Engineer: The target is the YdhG-like domain-containing protein: MTNRNPDVDAWFATYENPQKDLVQAVRNVMLAADSRLGEVIKWKAPTFVYKGNVASFFPRATRHVTLMFHTGASLPDPQGIFSGEGETGRSVQIADRADLDAKSEALQGLVRAWIAARDGSN

The starting antibody Fv, numbered sequentially along each chain, is: VH: QVQLQESGPGLVKPSQTLSLTCSFSGFSLNRRGNGVGWIRQPSGKGLEWLAHINHDGSTYYNPSLKSRLTISKDTSKNQVSLKITSVTAADTAVYFCAHIFSKNGLIAYWGQGTLVTVSS VL: DIQMTQSTSSLSASVGDRVTITCRASQSIRTLLNWYQQKPGKAVKLLIYYDVVPQSGVPSRFSGSGSGTDYTLTISSLQQEDFATYFCQQGYNYRITFGQGTKLEIK

Folding the sequences together gives this model.
């Protein structure tokens, strides 16, 4: 555990959702993308951070695990896993473990693109 | 699955206008950040960006060719068109349509290309 | 506009070799550098974007590195299917430019 935060572990300990195990699996995929990616609790949900807020879980979703990329419109999505039509935000929905496996490379690509852009800017 | 298909005349005479159409599927040009554009490649040579048009209708042109280029979209048909006026033999190339993430210039998906020959 | 230079136009190598292809920008592009692969008669394929992020399905032997103005594509162990022309590209400030291409020929 190099980039895990105990506050997020505590949040999961009280989290009640049929998708809880899948949310944990998505968390692990995201954190594995780069050891510099961090996590905190913001807006009462696990939120990934690196020189800004990368994405937050939408914890009330019960049919899919939903990640909200707050400024996802600014990220390239060459694998096409984003949904949403807003000016700034994008989301990724993950239905099950097979869907996570299919989207894991793309999720990690979004994290790495965020980090590259932030490091390139400053 | 994203697909882009170029359609063009094959052969054009010098001084005429070259018209190209890109038909695409698997994404919406209405979505913020999406763009569609054109790149060409003369035989045995490198790639040259020509123009692209964004979801909001903003257009961007290669400055060296801007006076001869017009790009437009028909979002209801999922089509983007390019016109190049006053063509010469130097415009002979393979023309590619491409999806472009406009803000960062990433060209994620390319069509197979269509050859246009300018010959008298 | 930002000019992209690939100083090597053609490169020959054997299967199993480590190959490097270089690209230089006329000014800093802050790692917003993309690599493309083009095989004869095939559509151009995005290989690596933002210098270091491989596109889905790209073999792990392909990697990018660099910063500022100097960028490198590396193929760690060349395979028969890697015969192609490789282009670097930037799109900073809505203006897209490509390097001239490096044709990789397999002995």
């Amino acid at each position: 555990m190099t980039n895990r935060n105990p506050d997020v572990d505590a949040w999961f300990a009280t989290y009640e959702n049929p998708q809880k195990d899948l949310v944990q699996a998505v968390r692990n995929v995201m954190l594995a993308a780069d050891s510099r990616l961090g996590e905190v609790i913001k807006w009462k949900a696990p939120t990934f951070v690196y020189k800004g807020n990368v994405a937050s879980f939408f914890p009330r979703a019960t049919r899919h695990v939903t990640l909200m990329f707050h400024t996802g419109a600014s990220l390239p999505d060459p694998q096409g896993i984003f949904s949403g039509e807003g000016e700034t935000g994008r989301s990724v929905q993950i239905a099950d473990r097979a869907d996570l496996d299919a989207k894991s490379e793309a999720l990690q690509g979004l994290v790495r693109a965020w980090i590259a852009a932030r490091d390139g800017s400053n | 699955q994203v697909q882009l298909q170029e359609s063009g005349p094959g052969l054009v005479k010098p001084s005429q206008t070259l018209s190209l159409t890109c038909s695409f599927s698997g994404f919406s040009l209405n979505r913020r950040g999406n763009g569609v554009g054109w790149i060409r490649q003369p035989s045995g040579k490198g790639l040259e960006w020509l123009a692209h048009i964004n979801h909001d209708g903003s257009t961007y042109y290669n400055p060296s060719l801007k006076s001869r280029l017009t790009i437009s979209k028909d979002t209801s048909k999922n089509q983007v068109s390019l016109k190049i006026t006053s063509v010469t033999a130097a415009d002979t190339a393979v023309y590619f349509c491409a999806h472009i993430f406009s803000k960062n210039g990433l060209i994620a998906y390319w069509g197979q290309g269509t050859l246009v020959t300018v010959s008298s | 506009d930002i000019q992209m230079t690939q100083s090597t136009s053609s490169l020959s190598a054997s299967v199993g070799d480590r190959v490097t292809i270089t690209c230089r920008a006329s000014q800093s592009i802050r790692t917003l550098l993309n690599w493309y692969q083009q095989k004869p008669g095939k559509a151009v394929k995005l290989l690596i974007y933002y210098d270091v992020v491989p596109q889905s399905g790209v073999p792990s032997r392909f990697s990018g590195s660099g910063s500022g103005t100097d960028y490198t594509l590396t193929i760690s162990s060349l395979q028969q299917e890697d015969f192609a022309t490789y282009f670097c590209q930037q799109g900073y400030n809505y203006r897209i430019t490509f390097g001239q291409g490096t044709k990789l020929e397999i002995k």

Analyst: Every structure and outcome here is a model's prediction, not a measurement.

Engineer: VL Y49H and V53D replace a tyrosine resting on target Pro76 and Pro78 and a valine against target Gly109 and Arg112. Would dropping this variant mean missing a better binder?

Analyst: No, drop it; predicted binding declines sharply. No reliable pose emerges. A smaller ring and a charged replacement for valine may both sacrifice nonpolar packing.

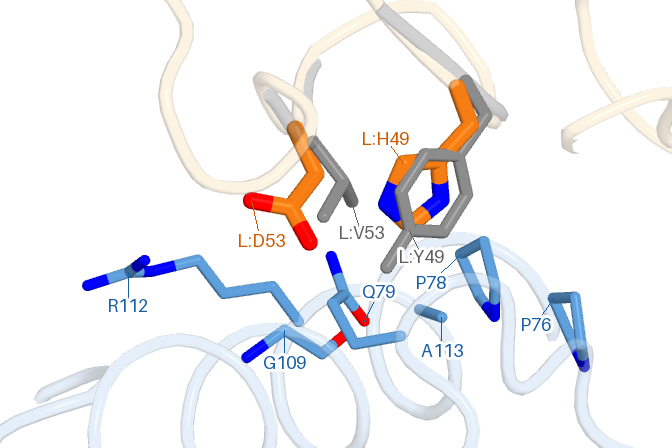
VL Y49H and V53D overlaid on the earlier pose near target Pro76, Pro78 and Arg112, with old side chains gray, new ones orange and the target blue. Dashes in these pictures mark polar contacts in a single prediction; the text goes by what most predictions agree on, which may be fewer bonds.

Engineer: VH Lys103 has no steady contact, and VH Asn104 grazes target Ser74 through Pro76. Would K103H with N104T outcompete the current lead?

Analyst: No, it is predicted to lose heavily. Its placement is uncertain, and those sparse original contacts don't explain the loss.

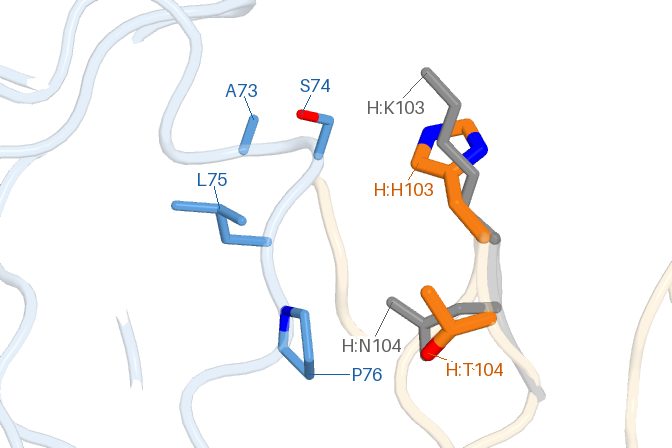
VH K103H and N104T overlaid on the earlier pose beside target Ala73 through Pro76.

Engineer: VH Tyr109 and VL Gln55 both touch target Pro78, hydrogen-bonding to its backbone and to target Gln79, respectively. Are VH Y109S and VL Q55W likely to reinforce the interaction?

Analyst: No, they are expected to undermine it badly. The pose is unresolved. Serine probably cannot match tyrosine's reach, while tryptophan may crowd the loop.

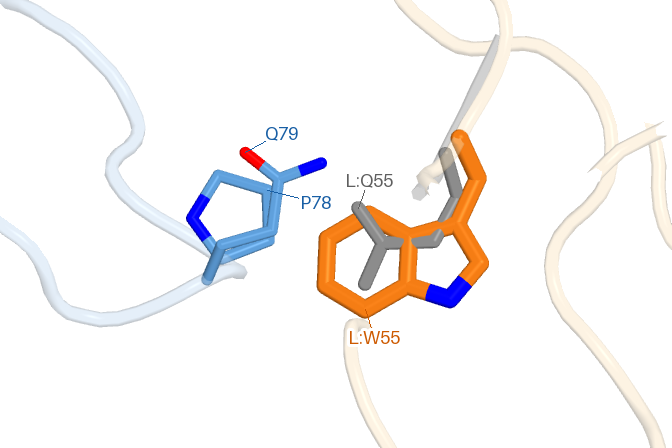
VL Q55W beside target Pro78 and Gln79.

Engineer: VL Arg30, in CDR-L1, lies against target Gly120. Is binding worse or better with R30Q?

Analyst: Worse, by prediction. Without a dependable pose, I can only suggest that arginine's length or charge helps here.

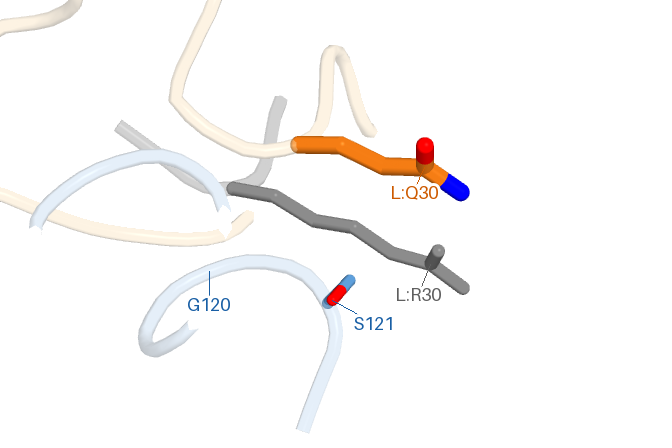
VL R30Q near target Gly120 and Ser121.

Engineer: VH N104S shortens the CDR-H3 asparagine that grazes target Ser74 through Pro76. Would I miss a better binder by skipping it?

Analyst: Yes, predicted binding improves, making this the current lead. Serine only brushes target Pro76, but the pose shifts. VH Arg32 gains contact with target Ala73, VL Leu32 with target Ala116, and VL Tyr49 with target Gln79, while some other contacts disappear. The smaller side chain may let the antibody settle differently.

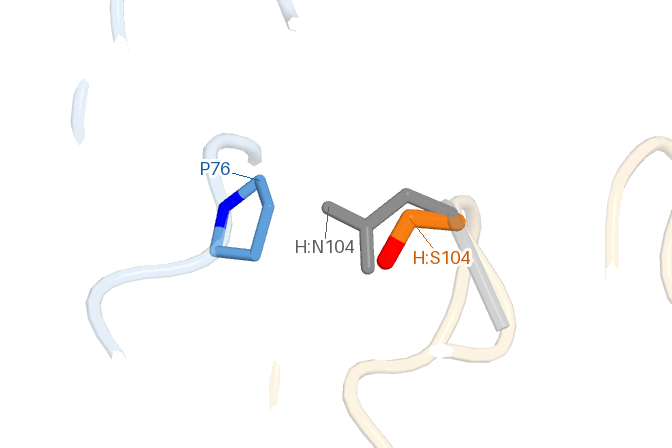
VH N104S beside target Pro76, with the old binder overlaid on the new pose.

Engineer: VH Phe101 covers target Pro76, Asp77 and Pro78, and VL Val53 now touches target Glu105. Would VH F101S with VL V53R beat the current lead?

Analyst: No, it is expected to fall far behind. No convincing pose emerges. Removing the ring from the prolines is a plausible cause, though arginine could also interfere.

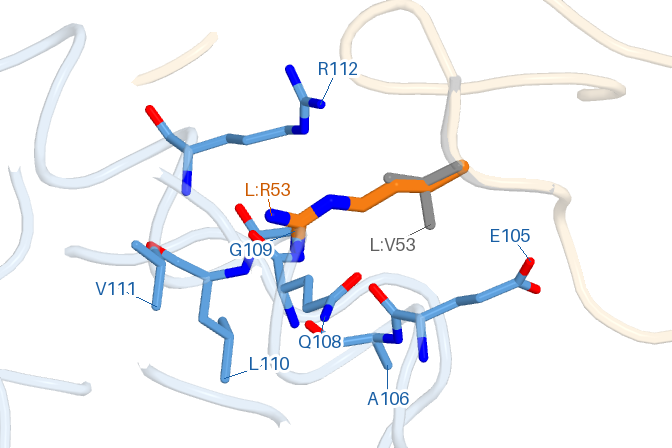
VL V53R overlaid on the earlier pose near target Glu105, Gly109 and Arg112.

Engineer: VH Leu106 sits against target Pro78, and VL Thr31 skims target Arg112. Do VH L106V and VL T31A strengthen the interaction?

Analyst: Yes, the modelled interaction strengthens, so both carry forward. Valine meets target Pro76, while alanine has no steady contact. VL Leu46 gains packing against target Pro78, and VL Tyr49 trades target Gln79 for Pro76. A closer fit around the prolines may explain it, but neither replacement can be credited alone.

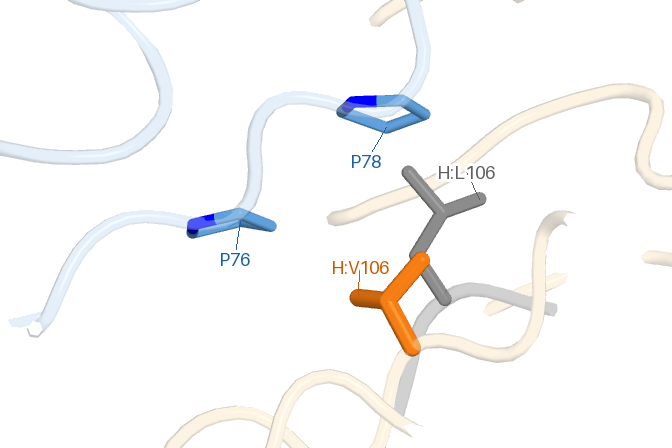
VH L106V beside target Pro76 and Pro78.

Engineer: VH Gly33 just reaches target Ala73, and VL Arg30 brushes target Ala116, Gly120 and Ser121. Is binding worse or better with VH G33L and VL R30T?

Analyst: Much worse in the prediction, with no trustworthy pose. Leucine may not fit glycine's space, and threonine gives up arginine's reach and charge.

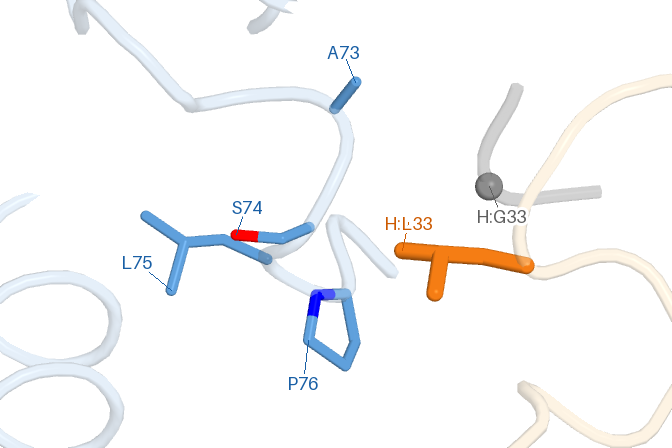
VH G33L near target Ala73 through Pro76.

Engineer: VH Arg32 touches target Ala73, forms a salt bridge with Glu87 and hydrogen-bonds through its backbone to Arg90. The backbone of VL Pro54 bonds to target Gln79. Can I drop VH R32S with VL P54L without missing anything?

Analyst: No, keep both in the current lead; predicted binding improves. Serine nestles against target Glu87, hydrogen-bonds to its backbone and retains the Arg90 bond. Leucine has no steady contact, while VH Arg31 gains packing on target Glu85. A compact residue may suit this loop, although leucine could contribute indirectly.

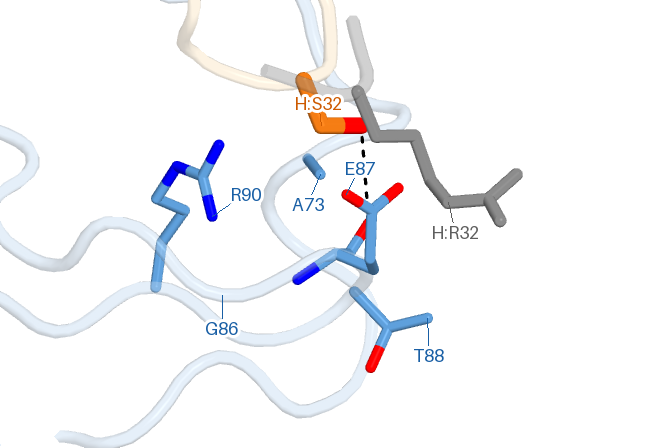
VH R32S among target Ala73, Glu87 and Arg90.

Engineer: VH Arg31 bonds to target Gly84's backbone, salt-bridges Glu85 and lies against the like-charged Arg90. VL Arg30 touches target Gly120. Would VH R31L with VL R30S outcompete the current lead?

Analyst: No, it is predicted to lose by a wide margin. Leucine keeps only packing against target Glu85, while serine touches target Gly120 and bonds to its backbone. Losing VH Arg31's polar contacts seems the likelier cause, though it isn't isolated.

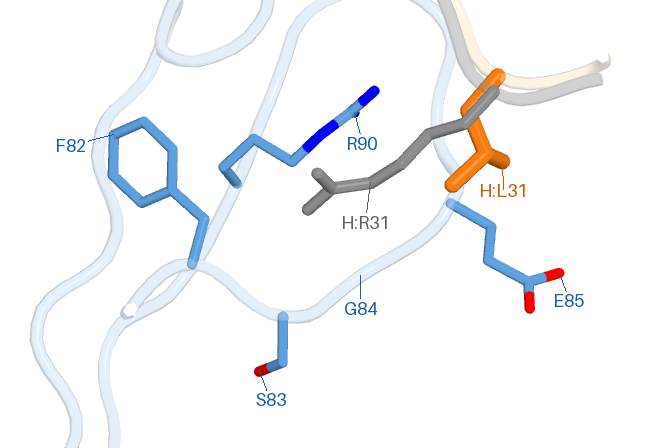
VH R31L beside target Gly84, Glu85 and Arg90.

Engineer: VL Leu32 hardly reaches target Ala117. Is L32R likely to reinforce the interaction?

Analyst: No, computed binding is about the same, so the current lead stays. Arginine rests on target Ala117 and bonds to its backbone, perhaps only repaying the cost of shedding water.

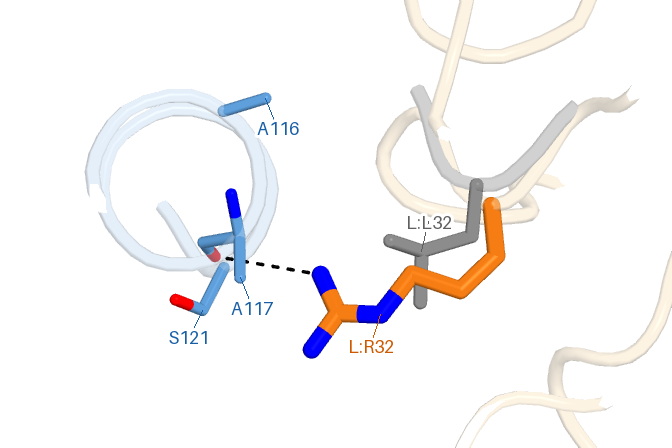
VL L32R near target Ala116, Ala117 and Ser121.

Engineer: Is binding worse or better with VL R30K, replacing the arginine against target Gly120?

Analyst: Neither; it is predicted to be about level and isn't kept. Lysine touches target Ser121 instead, apparently an even trade between long, positive side chains.

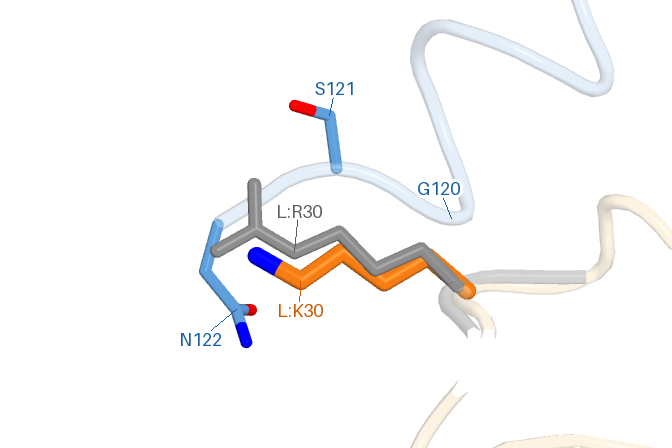
VL R30K near target Gly120, Ser121 and Asn122.

Engineer: VH Ser104 now rests on target Pro76, and VL Arg95 has no steady contact. I'm tempted to drop VH S104N with VL R95L. Would I miss a better binder?

Analyst: No, drop it; predicted binding declines. Asparagine keeps target Pro76 and adds a bond to Ser74's backbone, while leucine makes no steady contact. These contacts don't explain the decline, though it agrees with the earlier preference for serine.

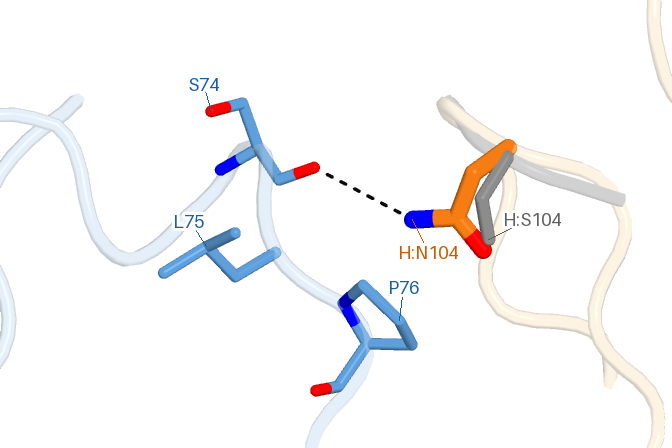
VH S104N beside target Ser74, Leu75 and Pro76.

Engineer: VL Arg30 touches target Gly120, and VL Gln55 now only grazes target Pro78 and Gln79. Would R30K with Q55N outcompete the current lead?

Analyst: Yes, it is predicted to, and both carry forward. Lysine meets target Ser121, asparagine hydrogen-bonds to target Gln79, and VL Ser56 gains packing on target Glu105. Since R30K alone is neutral, Q55N probably makes the difference, perhaps because its shorter amide is better placed.

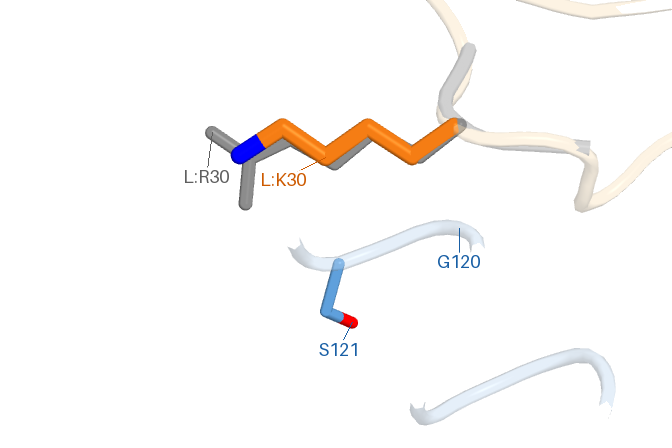
VL R30K beside target Gly120 and Ser121.

Engineer: VH Ser32 bonds to target Glu87 and Arg90, and VL Tyr49 covers target Pro76 and Pro78. Are VH S32L and VL Y49N likely to reinforce binding?

Analyst: No, they are expected to weaken it greatly, and the pose is uncertain. Leucine lacks serine's hydroxyl and asparagine lacks tyrosine's ring; either loss could matter.

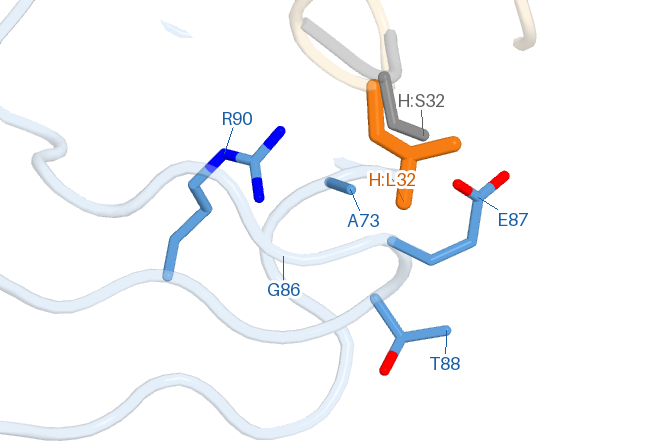
VH S32L overlaid on the earlier pose near target Glu87 and Arg90.

Engineer: Which design is best overall?

Analyst: The one with VH R32S, N104S and L106V plus VL R30K, T31A, P54L and Q55N. Its interface is confidently modelled, and it is predicted to bind far better than the start: VH: QVQLQESGPGLVKPSQTLSLTCSFSGFSLNRSGNGVGWIRQPSGKGLEWLAHINHDGSTYYNPSLKSRLTISKDTSKNQVSLKITSVTAADTAVYFCAHIFSKSGVIAYWGQGTLVTVSS VL: DIQMTQSTSSLSASVGDRVTITCRASQSIKALLNWYQQKPGKAVKLLIYYDVVLNSGVPSRFSGSGSGTDYTLTISSLQQEDFATYFCQQGYNYRITFGQGTKLEIK

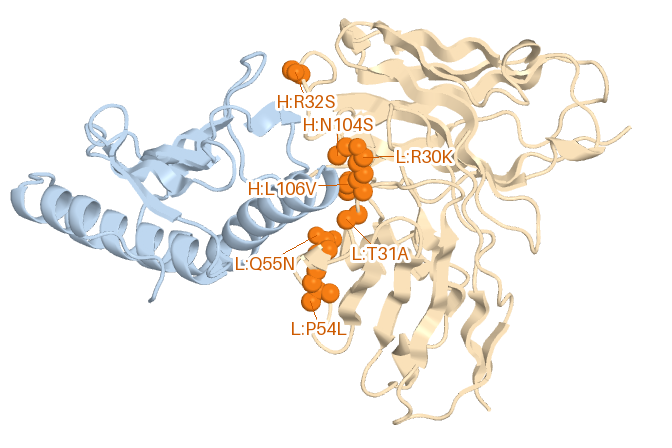
The final complex, with the target pale blue, the binder pale orange and the changed side chains as orange spheres.

Engineer: What does this target want from a binder?

Analyst: The predictions favor aromatic rings around target Pro76 and Pro78, from VH Phe101 and Tyr109 and VL Tyr49 and Tyr50, supported by compact VH Ser104, Val106 and Ala108. Along target Gly84 through Glu87, they favor a positive VH Arg31 and a small, polar VH Ser32. Short polar VL Asn55 and Ser56 bond to target Gln79 and Glu105, respectively. Nonpolar VL Val53 lies on the target helix, whose end suits arginine or lysine at VL position 30.

They argue against shrinking those rings, charging VL position 53, or placing leucine at VH positions 31 through 33, although each of these warnings comes from paired replacements.